The target was a YtxH domain-containing protein from Weeksellaceae, possibly just one domain of it. Its binding site was largely helical, with leucine, isoleucine and aromatic side chains set among many lysines.

Target sequence: MKKSRGLLALLGLGAFAFWKYKNMSPDEKDKVKGKINEAKRKFSDATSDLKDSLDNKISQAKAELNDLKDQARKEAENVAENVAEEAKNI

The starting design was a three-helix minibinder of 94 residues: SEDLEEFVELIEEYLKLLEVLIPGAFILLSDNNEENEELLEKIEELIEAISDLKESVSKSGSIPSKSSIKKFEKVKDKKDEILDILEKAAKSSS

The predicted pose of the binder on its target:
Amino acid sequence: MKKSRGLLALLGLGAFAFWKYKNMSPDEKDKVKGKINEAKRKFSDATSDLKDSLDNKISQAKAELNDLKDQARKEAENVAENVAEEAKNI
Amino acid sequence: SEDLEEFVELIEEYLKLLEVLIPGAFILLSDNNEENEELLEKIEELIEAISDLKESVSKSGSIPSKSSIKKFEKVKDKKDEILDILEKAAKSSS
Repeated sequence: MKKSRGLLALLGLGAFAFWKYKNMSPDEKDKVKGKINEAKRKFSDATSDLKDSLDNKISQAKAELNDLKDQARKEAENVAENVAEEAKNI
Repeated sequence: SEDLEEFVELIEEYLKLLEVLIPGAFILLSDNNEENEELLEKIEELIEAISDLKESVSKSGSIPSKSSIKKFEKVKDKKDEILDILEKAAKSSS
């Protein structure tokens, strides 16, 4: 919809950007590359920090799940031992 | 934790789209100094929104949280402001 900007419009902008870049003079390419590289550096720094924080949340969730699985396994083992002990008394 | 994995995946895919948008925007606006200055300002705002999202993720006990969802929406809003600059420039060049 309007909010997502439609895939076709995005592809059209990308195609025009590619064509425009190919038709730039060497001096024009150098100028725009300088701006792009600086923006990409700042963007990469911020996104790397975000990705690290996301990875930490995934790792924490995996550790919590493994703890729950271990608790469930120990409880099942305790129940099986109790059942086996009660069978001996019959 | 399906909500967590989906949220992480959505954010990471969105960052990939932004990585492509930035070079394209500079190329498209390369001829107009005023539009370039506006673009630079909006890219700085986008980067700040990404940093705010990182802080929200770090401080939240779990994600998705109300704060992290709100900060992710701000990142999306800043991307839309960049697209608005591109659309205005395309119309005025006709």

All structures and shifts in binding came from computation, not measurement. Each variant was built from and compared with the best design so far, the incumbent, and only changes that improved on it were carried forward.

The first variant combined Leu4 to Tyr, Leu18 to Met and Leu83 to Asp. Leu4 had touched target Lys57 and Ile58, Leu18 had met target Phe43, and Leu83 had no steady partner on the target. I'd call the trio a heavy loser for predicted binding. No reliable bound arrangement emerged. A charge at position 83 may have disturbed the binder's own packing, but no single change could be blamed.

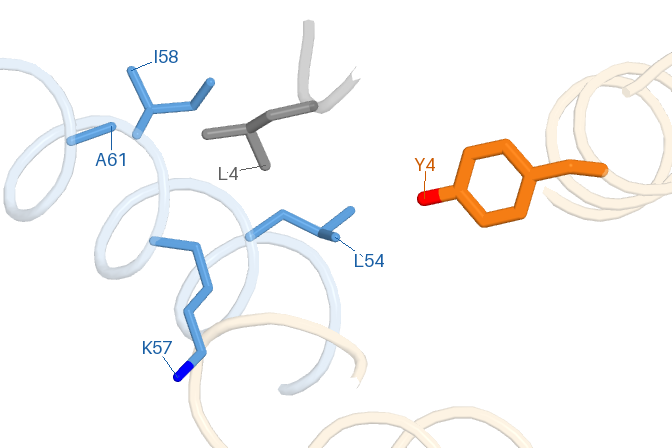
Leu4 to Tyr is laid onto the earlier design's pose, with the old side chain gray, the new one orange and target Leu54, Lys57, Ile58 and Ala61 blue. Each close-up shows one of several predicted models, with close polar atoms joined by dashes; the text counts only contacts that most of the models share.

Ile63 to Tyr altered a loop residue that had rested against target Lys57. In its presence, predicted binding appeared greatly diminished. The tyrosine found no steady target contact, and binder Val57 also lost its hold on that lysine. The ring probably fitted poorly where a compact aliphatic group had lain beside the lysine's carbon chain.

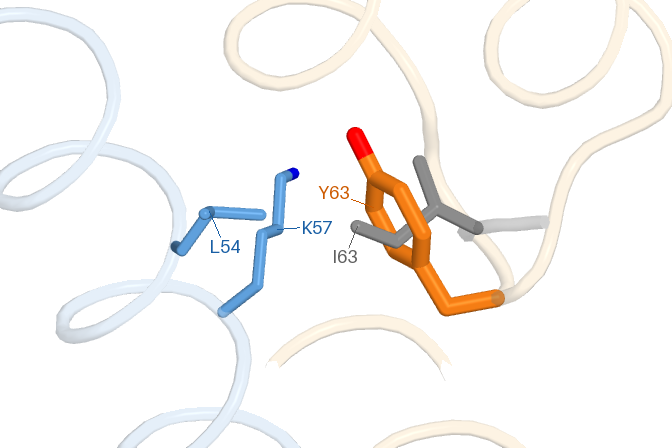
Ile63 to Tyr is shown with target Leu54 and Lys57.

Lys79 to Arg changed a third-helix residue with no lasting target contact. Carrying it, the modelled complex appeared about as stable as the incumbent's. The arginine only grazed target Gly6, so exchanging one positive side chain for another seemed to add little.

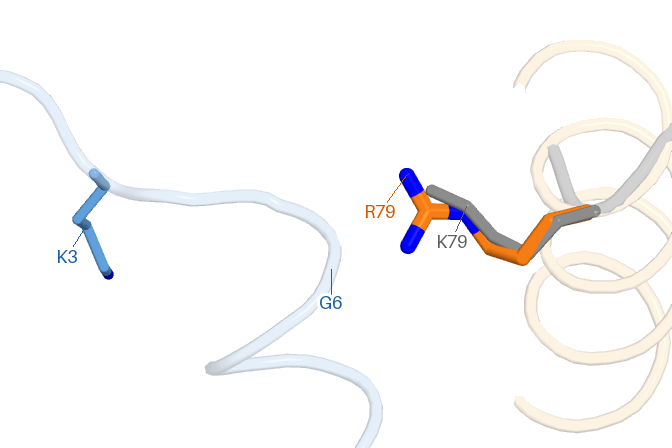
Lys79 to Arg is shown with target Lys3 and Gly6.

Glu12 to Tyr replaced a negative charge that had sat close to another, target Asp55. I'd call it neutral for predicted binding. The tyrosine lay against target Lys51 and Leu54 and hydrogen-bonded to that aspartate. These contacts looked favorable and did not explain the lack of gain.

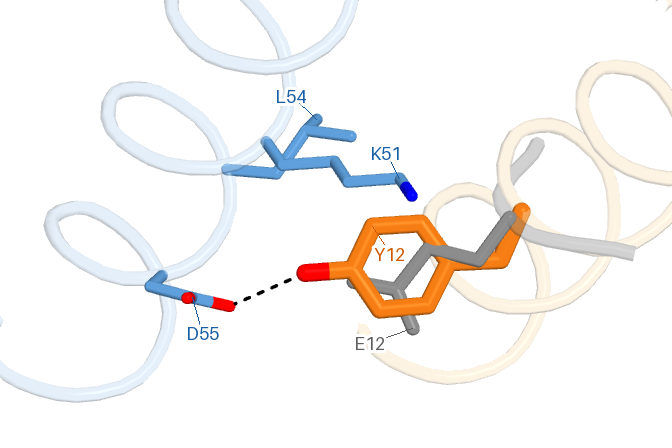
Glu12 to Tyr is shown with target Lys51, Leu54 and Asp55.

Ile47 to Asp changed a second-helix residue that had leaned on target Lys42 and Phe43. With the aspartate present, computed binding appeared diminished. It kept the lysine contact but lost the phenylalanine, while binder Glu19 gained a salt bridge to target Lys51. That bridge apparently could not repay the loss of nonpolar cover on the ring.

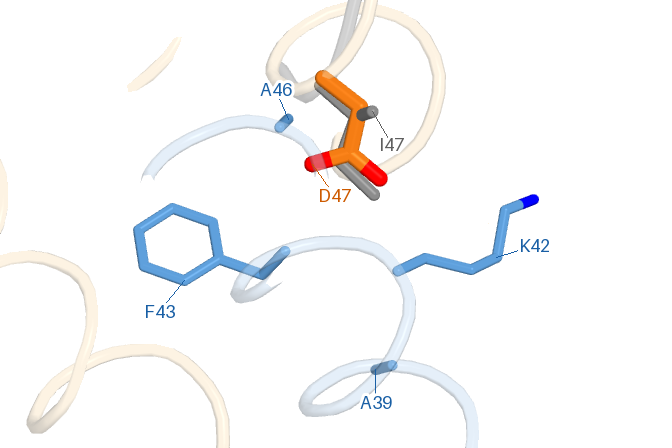
Ile47 to Asp is shown with target Ala39, Lys42, Phe43 and Ala46.

Phe26 to Trp enlarged a ring that had nestled against target Lys35, Ile36 and Ala39. The resulting complex was predicted to be far less stable than the incumbent's. Tryptophan lost the alanine contact, and binder Pro23, Ile27 and Asn36 parted from target Ile36, Lys20 and Lys35, respectively. Although contacts formed elsewhere, the larger ring probably unsettled a closely fitted patch.

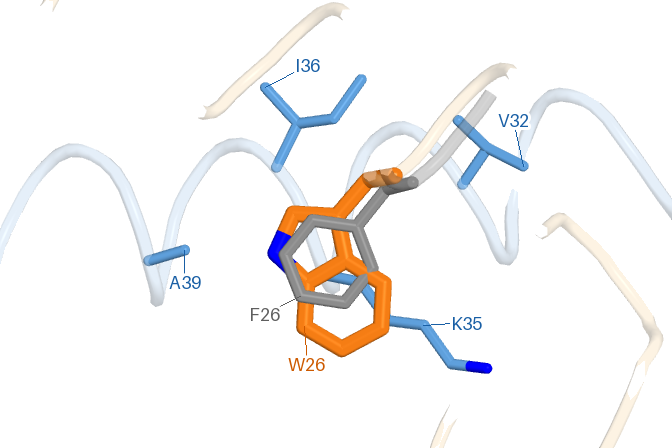
Phe26 to Trp is shown with target Val32, Lys35, Ile36 and Ala39.

Leu29 to Glu placed a charge at the end of the first helix, where the leucine had made no steady target contact. I'd call it a loser for predicted binding, by a wide margin. The glutamate made none either, and binder Asn36 lost its hydrogen bond to target Lys35. Contacts hardly explained so large a drop; perhaps the leucine had supported the binder's own fold.

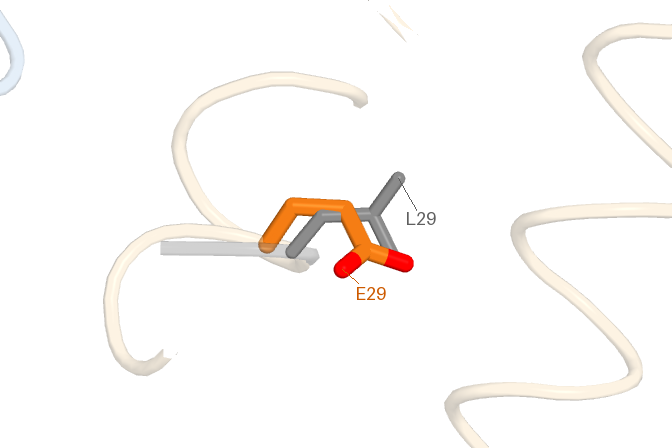
Leu29 to Glu is shown with no target residue near enough to draw.

Ser30 to Lys, Ile43 to Ala and Leu53 to Gln came together. Ser30 had touched target Val32, Ile43 had brushed target Ala39, and Leu53 had met target Leu50. In their presence, predicted binding appeared sharply diminished, and the binder could not be placed with confidence. Lost hydrophobic packing or an added positive charge near the target's lysines could have contributed.

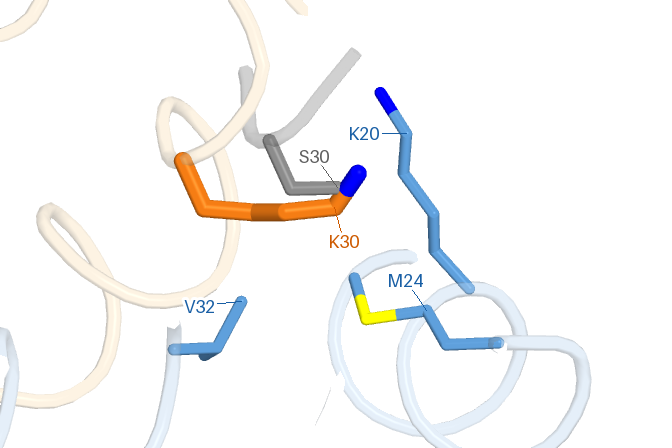
Ser30 to Lys is shown with target Lys20, Met24 and Val32.

Gly24 to Ile added a side chain where the first helix had only skimmed target Ala17. Carrying it, the modelled complex appeared more stable, and this variant became the incumbent. The isoleucine settled against target Leu13, Gly14 and Ala17. Elsewhere, binder Pro23 reached target Lys40, and binder Asp80 gained a backbone hydrogen bond with target Arg5. Glycine and alanine leave hollows on a helix surface, and the isoleucine probably filled one on the target.

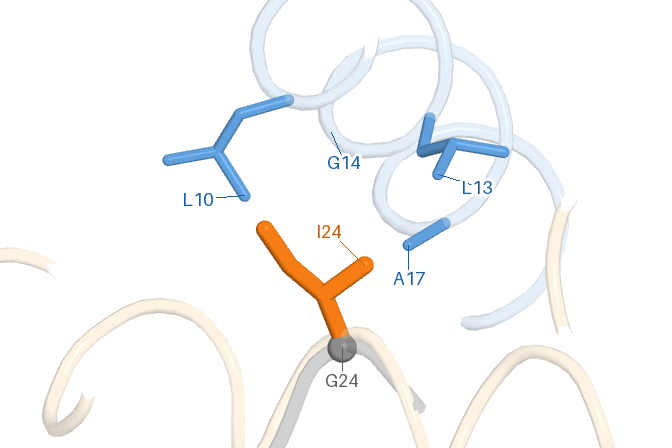
Gly24 to Ile is shown with target Leu10, Leu13, Gly14 and Ala17.

The next variant joined Leu15 to Asn, Pro23 to Asp and Leu83 to Ala. Leu15 had contacted target Thr47, Leu50 and Lys51, Pro23 target Ile36 and Lys40, and Leu83 target Arg5. I'd call the set a major loser for predicted binding. No trustworthy model of the complex resulted. Each change removed nonpolar surface from the interface, a plausible cause, though their shares could not be separated.

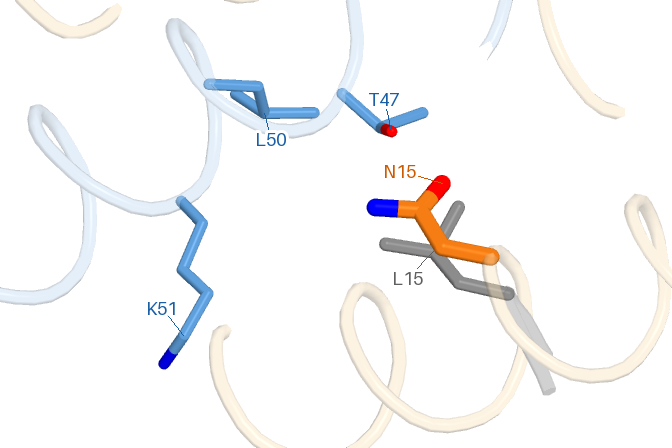
Leu15 to Asn is shown with target Thr47, Leu50 and Lys51.

Val57 to Glu changed a residue that had sat against target Ser53, Leu54 and Lys57. In its presence, computed binding appeared diminished. The glutamate kept the leucine contact and formed a salt bridge and a backbone hydrogen bond with the lysine, but target Ser53 lost both this residue's packing and its hydrogen bond to binder Ser58. Surface salt bridges compete with water, and this one was probably worth less than the valine's fit.

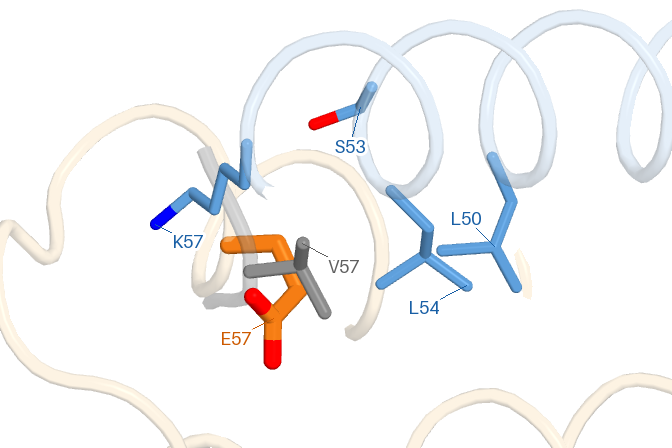
Val57 to Glu is shown with target Leu50, Ser53, Leu54 and Lys57.

Leu28 to Ile, Asn36 to Glu and Ala90 to Val were tried together. Leu28 had touched target Leu13, Phe16 and Ala17, with a backbone hydrogen bond to target Lys20. Asn36 had hydrogen-bonded to target Lys35, and Ala90 had met target Phe16. Carrying all three, the modelled complex appeared more stable, making this the new incumbent. Ile28 and Val90 kept their predecessors' partners, while Glu36 lay along target Lys35 and formed a salt bridge with it. Charge pairing, snugger nonpolar packing or both may have helped, but no change was tested alone.

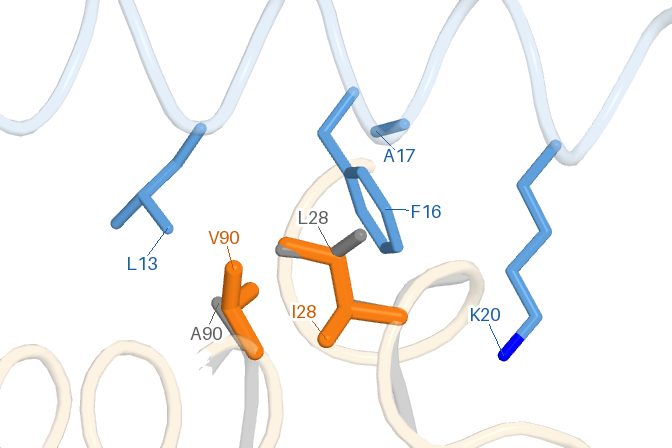
Leu28 to Ile and Ala90 to Val are shown with target Leu13, Phe16, Ala17 and Lys20.

Glu12 to Tyr returned alongside Leu83 to Ile and Leu86 to Ala. Glu12 had been near target Asp55, Leu83 against target Arg5 and Ala9, and Leu86 against target Leu13. I'd call the combination neutral for predicted binding. Tyr12 made its earlier contacts, Ile83 kept only the alanine, and Ala86 still reached the leucine. Binder Ser30 gained target Val32, while binder Ile24 lost a contact it had by then made with target Leu10. Small gains and losses may have cancelled.

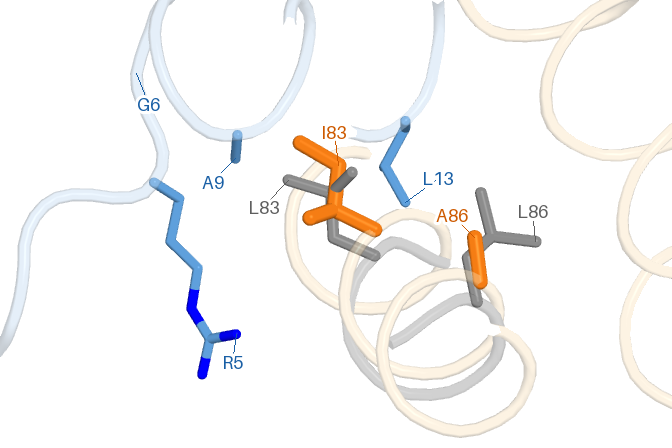
Leu83 to Ile and Leu86 to Ala are shown with target Arg5, Gly6, Ala9 and Leu13.

Ser58 to Asp replaced a hydrogen-bond partner of target Ser53. With it present, predicted binding appeared essentially unaffected. Aspartate preserved the bond, which probably sufficed here, although binder Ile24 again slipped from target Leu10.

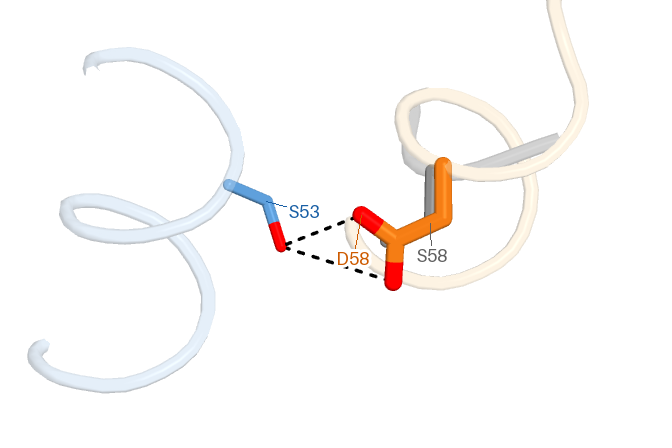
Ser58 to Asp is shown with target Ser53.

Glu12 to Tyr was then tried alone on this incumbent, again removing the charge beside target Asp55. The modelled complex appeared about as stable as before. Tyrosine once more bonded to the aspartate and touched target Lys51 and Leu54, while binder Ile24 lost target Leu10. The repeated result suggested that the neighboring negative charges had cost little.

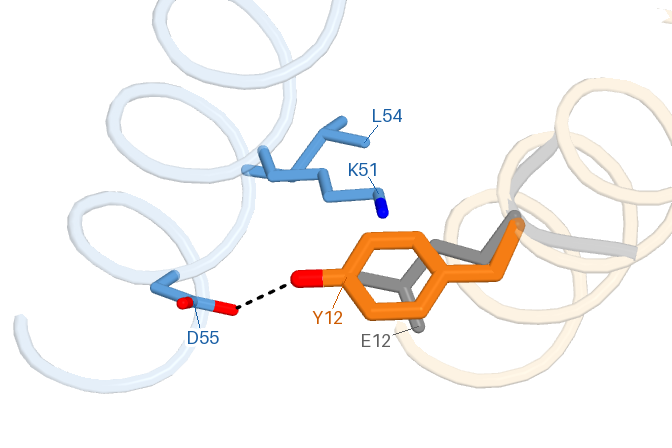
Glu12 to Tyr is shown beside target Lys51, Leu54 and Asp55.

Glu5 to Ser shortened a side chain in glancing contact with target Ile58. I'd call it neutral for computed binding. The serine's contact was just as faint, as suited a position on the rim of the interface.

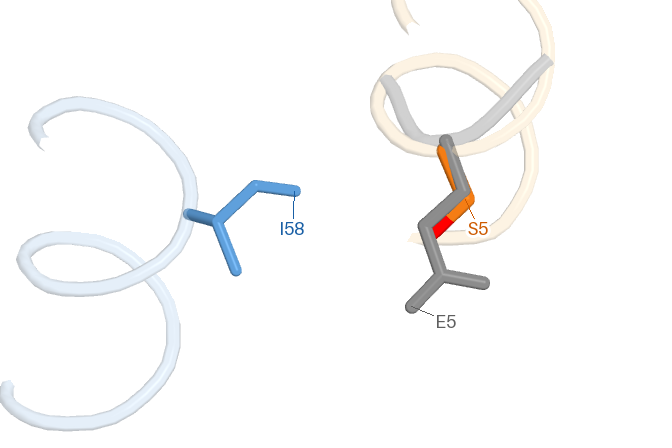
Glu5 to Ser is shown with target Ile58.

Leu4 to Glu put a charge where leucine had touched target Lys57 and Ile58. In its presence, predicted binding appeared largely unaffected. Glutamate retained only the isoleucine contact, so this end of the helix seemed not to depend on a fully nonpolar side chain.

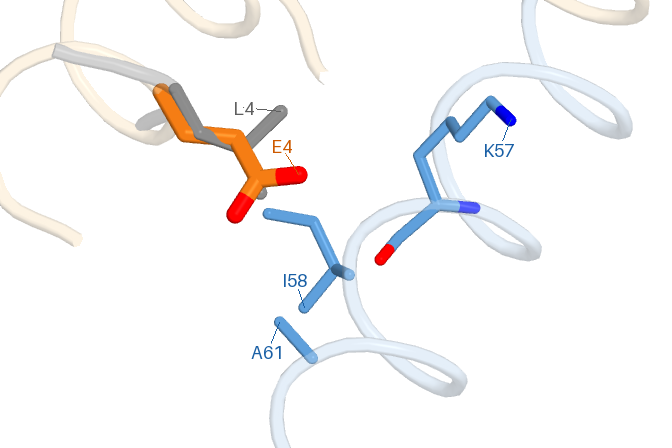
Leu4 to Glu is shown with target Lys57, Ile58 and Ala61.

The best design overall carried Gly24 to Ile, Leu28 to Ile, Asn36 to Glu and Ala90 to Val. It was predicted to bind better than the start, with a confidently modelled interface.

Its sequence was: SEDLEEFVELIEEYLKLLEVLIPIAFIILSDNNEEEEELLEKIEELIEAISDLKESVSKSGSIPSKSSIKKFEKVKDKKDEILDILEKAVKSSS

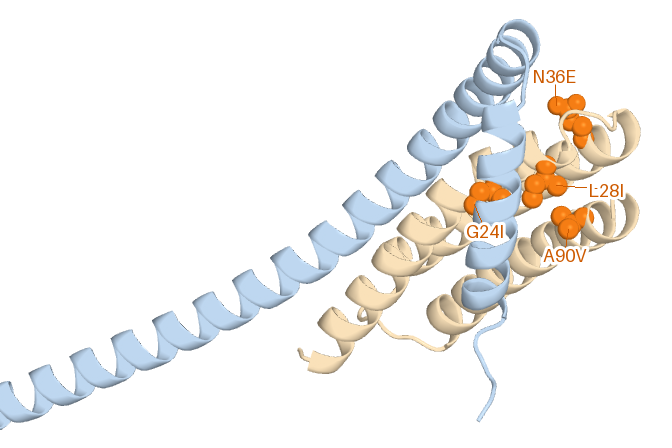
The whole final complex is shown with the target pale blue, the binder pale orange and the changed side chains as orange spheres.

The predictions favored a long, closely fitted nonpolar face. Binder Ile24, Ile27, Ile28 and Val90 covered the target's stretch from Leu10 to Tyr21, and isoleucine at 24 was the only change to help when tested alone. Binder Pro23 and Phe26 met target Ile36, binder Leu18, Ile22, Ile47 and Ile50 surrounded target Phe43, and binder Leu15, Leu53, Val57 and Ile63 continued the face from target Leu50 to Lys57. Around it, acidic binder residues 31, 36, 44, 84 and 87 paired with the target's lysines and Arg5.

Binder positions 4, 5, 12, 58 and 79 tolerated the single changes tried, without benefit. The predictions disfavored larger aromatic side chains at 26 and 63, and acids in place of the aliphatic residues at 29, 47 and 57, even where a salt bridge was gained or the old residue had no steady contact with the target.